Designing a minibinder against a GyrI-like domain

The starting design is a 77-residue, three-helix minibinder that lays its third helix across the target, a GyrI-like small molecule binding domain-containing protein from Candidatus Roizmanbacteria.

Target sequence: MKNKISKLDEKNITFLEEIKTVYVKSGSGINGAKKAFDELEIKLKSIKGRKMYGIYWQGDYYACSKIKPIDNLQRLELDTYIIPAGKYAKLIMCDWFDKLHLIASAFDQIKKENAYDRSRPEIEYYERFNKLILYLPII

Starting binder: MSDYDDLTLEEILESLRYIDRRMKHLDDYYRELLENLIKEAEEYIENGGSAEEFYEKYEDDLMEVVNKYMIYKRRYR

This is the structural model for those sequences.
């Protein structure tokens, strides 16, 4: 784990396939993330095993969860969003538990070293226990 | 993928204990979930179990705890 963020910082480029999600949107940007995730949790009824994403797009925050094969989309009553496929710069944040306030500055850092593709969103991916991945779309 | 999942059982346990200390007003369901995960991690360490086996068995529960923590932590912005 030592130096993992610095080793992966801005040098780790990946290609994502589309990711189909259900979501709740907040119109208050990052300040609305709590409310969006609270509502998402209620509608999902269970967050056990869920892969969660935070999406920053055009001033709004989208609290997203990856669609599971067993989901009944009609019963969930949630809108769907497809995270775009493509090329992304990746930054892994281990020990993120008290670092959520640093996410915005981490994206700013990635943007300094990469050609940000503004046609796609910034992505927070809560991938596994104690592992947060930031994806910045790049040209 | 394995490069990103190289936490030891001790590191997993430390993280669970950190979360347990920080989520002060959990309802009984999440408190019991977290207590059970801590006890299981301690048992795996005592019995020489592997982090990979622990993760495979408890991944959904671990994700539930971390999802709840992420939602909880957003409250204190």
């Amino acid at each position: 784990m030592k130096n993992k963020i610095s080793k992966l910082d801005e040098k780790n480029i990946t290609f994502l396939e589309e990711i189909k999600t259900v979501y709740v949107k907040s119109g208050s940007g990052i300040n609305g993330a709590k409310k969006a995730f609270d509502e998402l949790e209620i509608k999902l009824k269970s967050i056990k095993g869920r892969k969660m994403y935070g999406i920053y797009w055009q001033g709004d925050y989208y609290a997203c969860s990856k669609i599971k094969p067993i989901d009944n989309l009609q019963r969930l009553e949630l809108d769907t969003y497809i995270i775009p496929a493509g090329k992304y710069a990746k930054l892994i944040m281990c020990d993120w538990f008290d670092k959520l306030h640093l996410i915005a500055s981490a994206f700013d850092q990635i943007k300094k070293e990469n050609a940000y593709d503004r046609s796609r969103p910034e992505i927070e991916y809560y991938e596994r226990f104690n592992k947060l991945i930031l994806y910045l779309p790049i040209i | 993928m394995s490069d990103y999942d190289d936490l030891t059982l001790e590191e997993i346990l430390e993280s669970l204990r950190y979360i347990d200390r920080r989520m002060k007003h959990l309802d009984d369901y999440y408190r019991e979930l977290l207590e059970n995960l801590i006890k299981e991690a301690e048992e795996y360490i005592e019995n020489g179990g592997s982090a990979e086996e622990f993760y495979e068995k408890y991944e959904d529960d671990l994700m539930e705890v971390v999802n709840k923590y992420m939602i909880y932590k957003r409250r204190y912005r």

The early part of helix 3 follows the target's I47–R50 loop, and its later turns meet target F37, M52, W96, F97 and Y126. Helix 1 helps cover target F97 and F129. All structures and binding outcomes here are computed, not measured. Each round modifies the current lead, the best design so far.

Round 1. Q: Would Y30W+E64D outcompete the starting design for the target? A: No, it is predicted to lose. Binder position 30 trades a hydrogen bond to target E41 for contact with target I47, while the shorter D64 lets go of I47. Binder D60 also loses its backbone hydrogen bond to target G49. Either substitution could be responsible, and neither is kept.

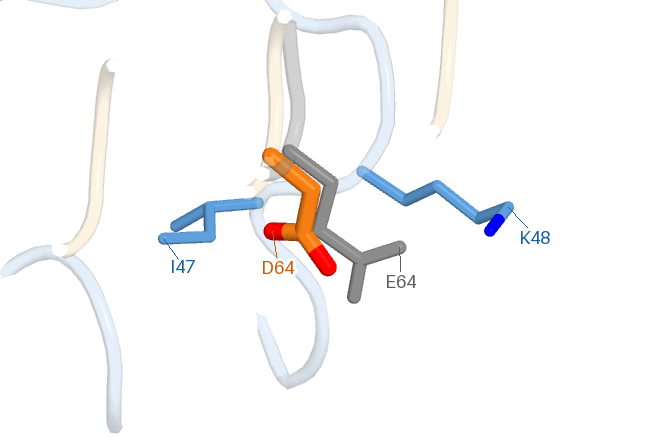
E64D beside target I47 and K48, with the old side chain gray, the new one orange and target residues blue. Dashes in these pictures mark polar contacts in a single prediction; the text goes by what most predictions agree on, which may be fewer bonds.

Round 2. Q: Is D61E+Y69F worth making? A: Probably not; binding is predicted to fall. E61 fails to keep the salt bridge that D61 makes with target K48. F69 still touches target F97 but has no hydroxyl to bond with its backbone, and contact with target W96 disappears. The cost could lie at either site, and the current lead stays.

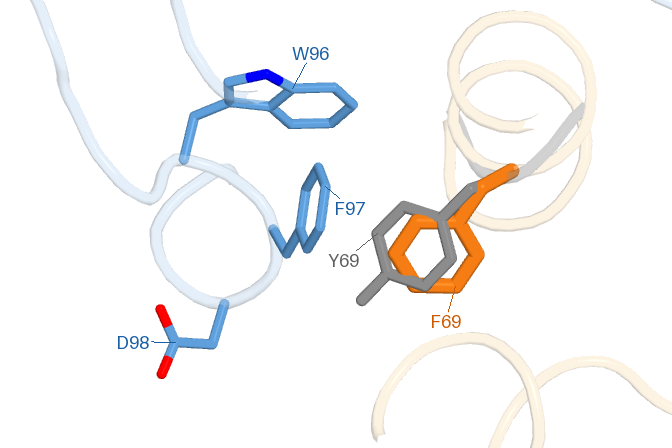
Y69F with target W96, F97 and D98.

Round 3. Q: A quick check on I12V+E59K: gain, loss, or wash? A: A predicted wash. The smaller valine still reaches target F129, while reversing the charge at binder position 59 removes a salt bridge to target K51. That bridge appears dispensable. The pair is not carried forward.

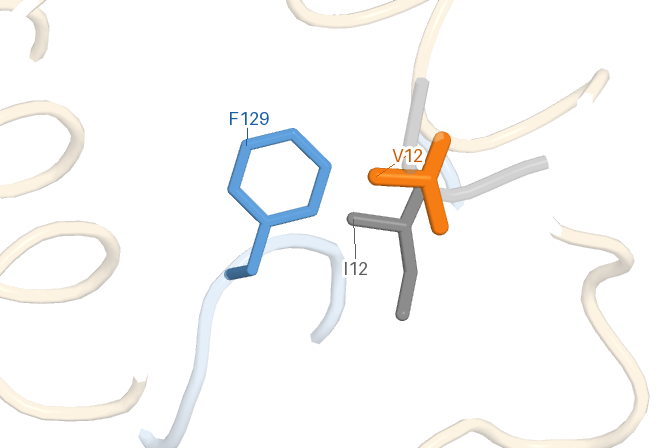
I12V next to target F129.

Round 4. Q: Is L16I+R77M enhancing, neutral, or detrimental for affinity? A: Neutral, by prediction. Isoleucine rests against target F129 as leucine does. M77 meets target L100, whereas R77 only grazes target I30, and binder Y55 gains a hydrogen bond to target N130. These additions bring no evident benefit, so the current lead stands.

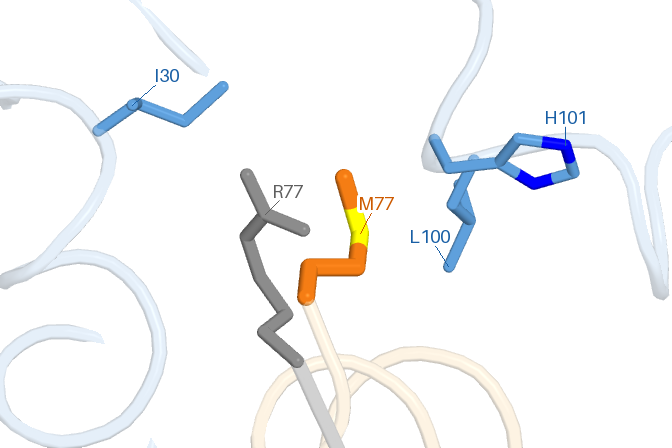
R77M near target I30, L100 and H101.

Round 5. Q: Would I19Y+M63H outcompete the current lead? A: No, it is expected to bind less well. Y19 retains contact with target F97 and F129. H63 exchanges methionine's contacts with target G49 and R128 for hydrogen bonds to the backbone of target R50, Y126 and E127. Binder Y4 and S15 lose some packing. New hydrogen bonds may not repay the cost of stripping water from polar groups, or the larger Y19 may fit poorly. Both are dropped.

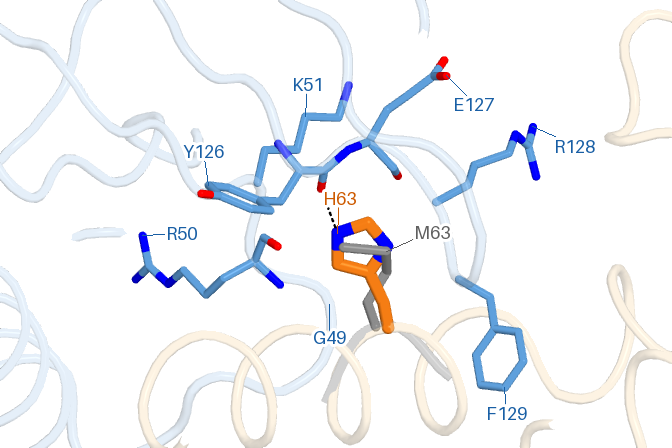
M63H between target G49–K51 and Y126–F129.

Round 6. Q: Is I12V+R75A worth it? A: Not for binding; no change is expected. Alanine removes a positive charge near target K34 but also gives up contact with that lysine, so the effects may cancel. V12 now only brushes target F129. The current lead is unchanged.

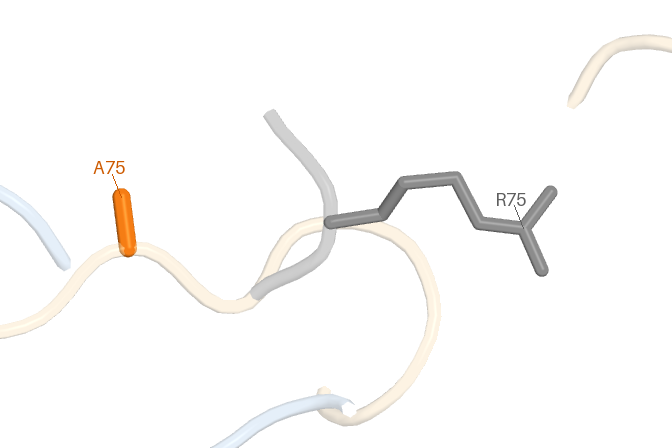
R75A, with the old binder laid onto the new pose and no target residue close enough to draw.

Round 7. Q: E64W+I71N: gain, loss, or wash? A: A large predicted loss. W64 keeps glutamate's neighbours, target I47 and K48. N71 leaves target F37 and E41 and instead hydrogen-bonds to target D38 and the K34 backbone. Losing the nonpolar fit against F37 is a plausible cause, though the bulky tryptophan may contribute. Neither is kept.

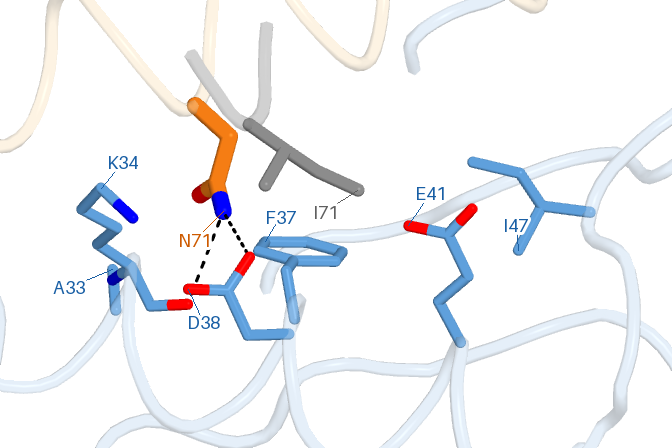
I71N among target K34, F37, D38 and E41.

Round 8. Q: How does Y4N+K73A affect affinity: enhancing, neutral, or detrimental? A: It is computed to be neutral. N4 gives up tyrosine's hold on target K90, I92 and K131, and A73 scarcely reaches target L100. Either those contacts matter little, or a new salt bridge from binder D3 to target K131 compensates. The starting design remains the current lead.

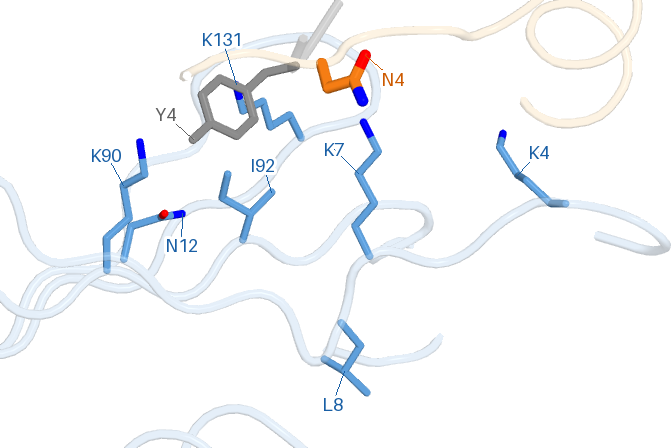
Y4N with nearby target residues, including K90, I92 and K131.

Round 9. Q: Would M63R+R74F outcompete the current lead? A: Yes, it is predicted to. R63 lies along target G49, R50 and K51 and hydrogen-bonds to the backbone of target E127, despite the like charge of target R128 nearby. F74 sacrifices arginine's hydrogen bonds and its salt bridge to target E124, but settles among target A33, K34, F37, Y61, L100 and Y126. That largely nonpolar setting should suit a ring, although this round cannot assign the credit. Both substitutions enter the current lead.

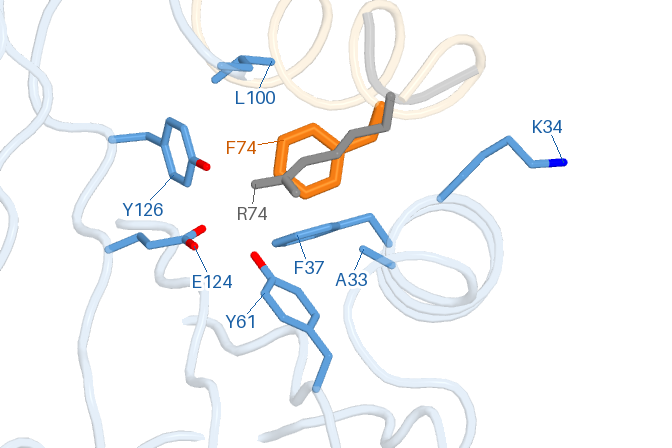
R74F surrounded by target A33, F37, Y61, L100, E124 and Y126.

Round 10. Q: Is D3N+F74N worth making? A: Not for binding, which is predicted to stay about level. Binder D3 has little contact to lose, but N74 keeps only target F37 from the ring's broad set of neighbours. Binder R77 gains a hydrogen bond to target Y56, which may compensate. The result suggests that F74 is not essential and that R63 may matter more in round 9. The current lead keeps D3 and F74.

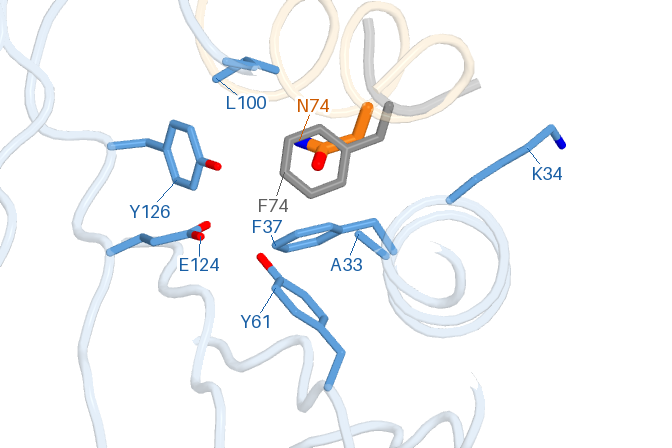
F74N with target A33, F37, Y61, L100 and Y126.

Round 11. Q: A quick check on Y69M+I71Y: gain, loss, or wash? A: A steep loss in predicted binding. M69 reaches target W96 and F129 as well as F97, but Y71 abandons target F37 and E41 for D38. As in round 7, a large drop accompanies replacement of I71, suggesting that its compact, branched shape suits this spot, though neither round changes it alone. The pair is discarded.

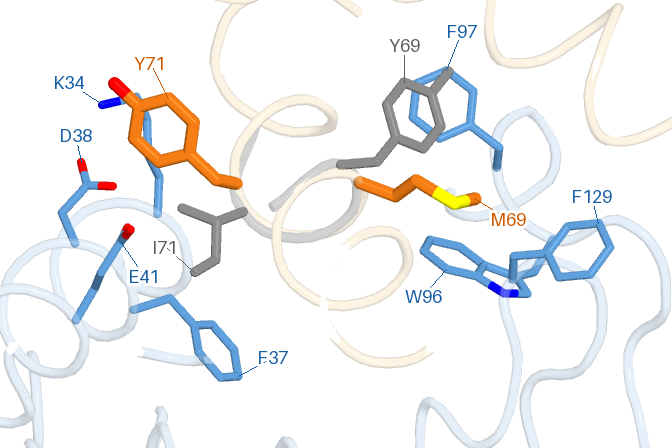
Y69M+I71Y with target F37, D38, E41, W96, F97 and F129.

Round 12. Q: Is V66Y+Y69F enhancing, neutral, or detrimental? A: Enhancing, in modelled affinity. Y66 offers target R128 and F129 a broad ring in place of a small valine, and F69 touches target F129 as well as F97. Binder Y18 also reaches F129, while binder D6 forms a salt bridge with R128. Aromatic packing around F129 plausibly helps. Unlike in round 2, Y69 has no hydrogen bond to lose here, which may explain the contrast. Both are carried forward.

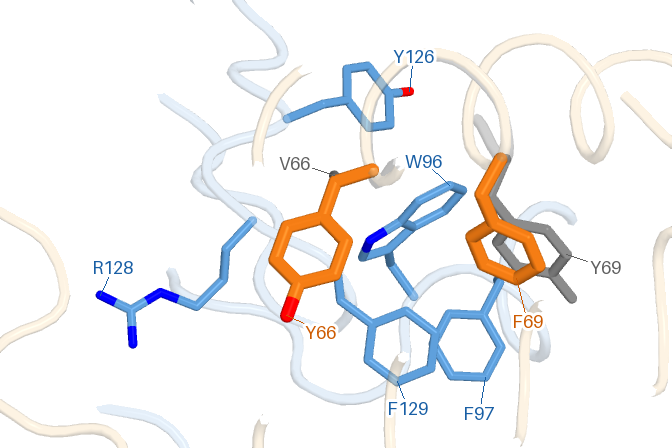
V66Y+Y69F beside target W96, F97, R128 and F129.

Round 13. Q: Would Y4F+Y72E outcompete the current lead? A: No, it is predicted to fall behind. F4 leans on target R128 as tyrosine does, and position 72 gives up only a glancing contact with target K34. Binder K68 loses touch with target I47, but these small changes do not clearly explain the result. Neither is kept.

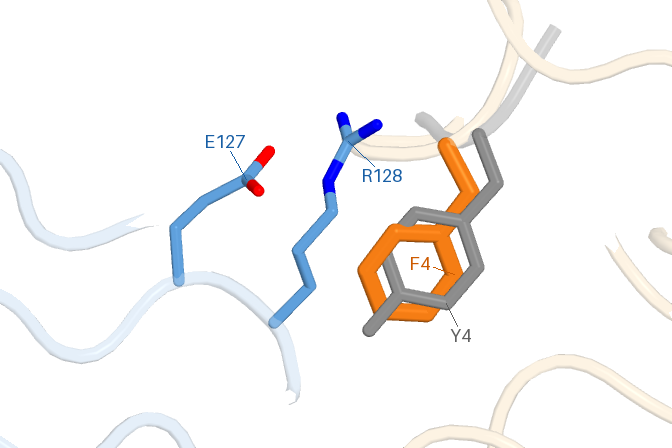
Y4F near target E127 and R128.

Round 14. Q: Is Y4F+S15D worth it? A: Probably not; binding is predicted to fall sharply. D15 gains a salt bridge to target R128 and stays against target F129, while F4 loses steady contact with the target. Since Y4F also appears in the milder loss of round 13, suspicion falls on S15D: a charge beside an aromatic face may cost more than its salt bridge returns. The current lead stays.

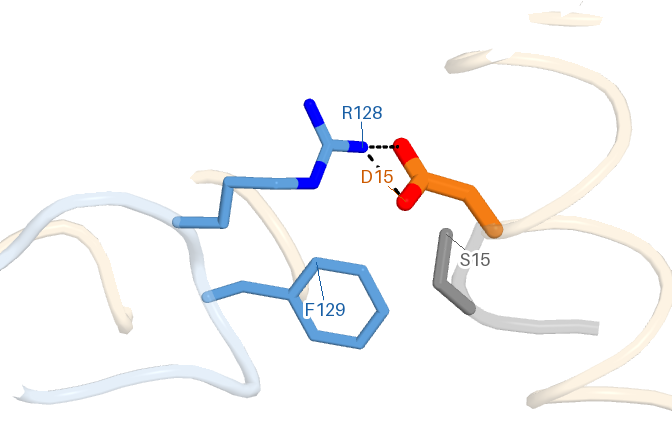
S15D beside target R128 and F129.

Round 15. Q: F69W+K73M: gain, loss, or wash? A: A predicted gain. W69 spans target W96, F97 and F129 and hydrogen-bonds to the F129 backbone, which a phenylalanine side chain cannot do. M73 keeps lysine's contacts with target W96 and F97 without bringing a charge to those rings. Both plausibly suit this aromatic patch, and together they join the current lead.

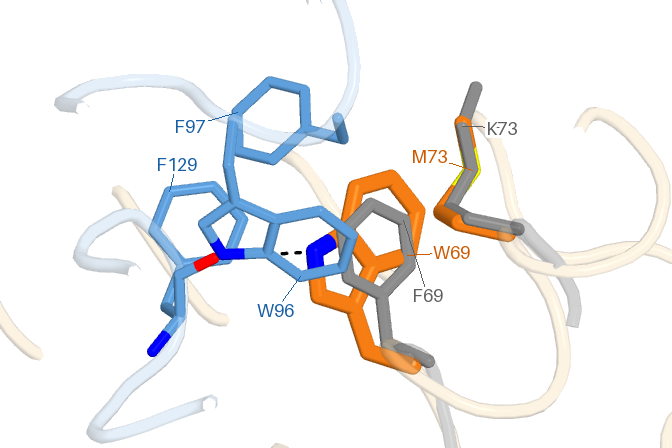
F69W+K73M against target W96, F97 and F129.

Round 16. Q: Is E64K+R77K enhancing, neutral, or detrimental for affinity? A: Detrimental, by prediction. K64 adds a hydrogen bond to target S46 but puts a positive charge near target K48. K77 preserves the salt bridge that R77 now makes with target E124, yet loses the hydrogen bond to target Y126 and contact with target I30. Either change could account for the drop, and both are set aside.

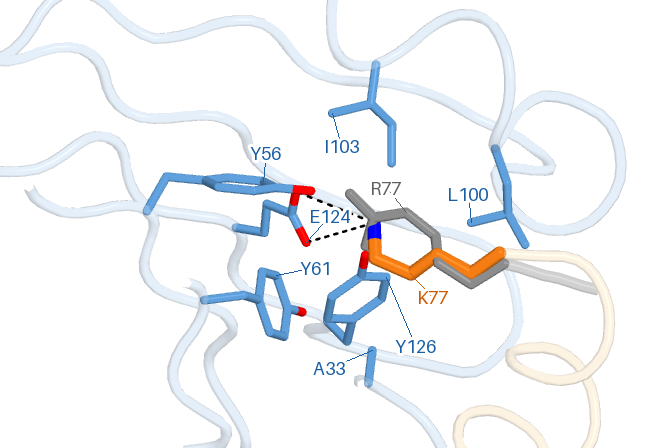
R77K among target A33, Y61, L100, E124 and Y126.

Round 17. Q: Would N67E+W69F outcompete the current lead? A: No, it is predicted to lose by a wide margin. E67 forfeits asparagine's hydrogen bonds to the backbone of target I47 and R50, bonding to that of target G49 instead. F69 loses target W96 and the bond to target F129, and the binder shifts on the target. The loop probably favors an amide, which can both donate and accept hydrogen bonds, although removing W69 may share the blame. Neither is kept.

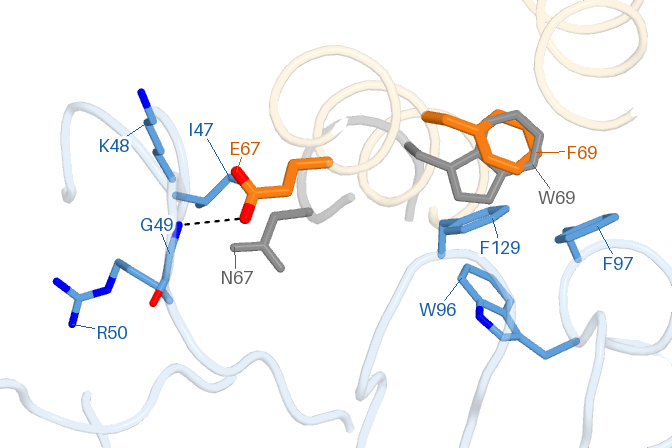
N67E+W69F with target I47–R50, W96, F97 and F129.

The best design overall comes from round 15. It carries M63R+V66Y+Y69W+K73M+R74F and is predicted to bind far better than the start, with a confidently modelled interface.

Final binder: MSDYDDLTLEEILESLRYIDRRMKHLDDYYRELLENLIKEAEEYIENGGSAEEFYEKYEDDLREVYNKWMIYMFRYR

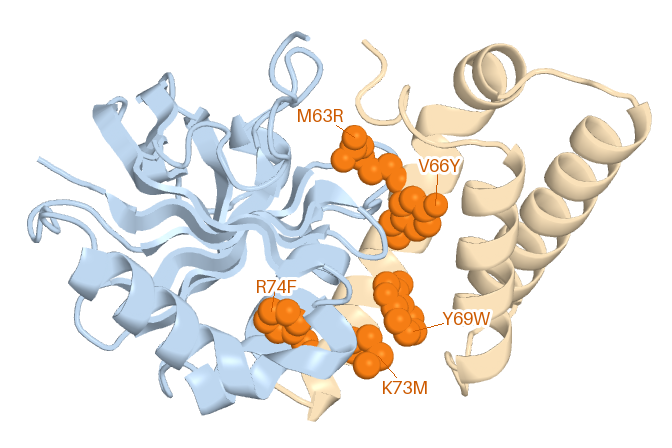
The final complex, with the target pale blue, the binder pale orange and side chains that differ from the start as orange spheres.

The predictions favor a binder whose third helix carries the interface, with aromatic and nonpolar side chains over target W96, F97 and F129. Binder Y66, W69 and M73 fill that role, although each arrives as half of a pair. Beside target F37, the favored design keeps a compact isoleucine at 71, along with M70, which is never varied. Position 74 accommodates phenylalanine but appears tolerant. Along the target's I47–R50 loop, the predictions favor arginine at binder position 63, glutamate at 64 and a backbone-bonding asparagine at 67. At the binder's tip, R77 reaches target E124 and Y126.

The largest predicted losses, all from paired substitutions, argue against a polar or bulky replacement at binder position 71 and against a negative charge at 15 or 67. The starting contacts of binder positions 59 and 75 seem expendable. An added hydrogen bond or salt bridge is no assurance of better predicted binding: this target appears to reward covering its aromatic patch while keeping the fit of binder N67 and I71 intact.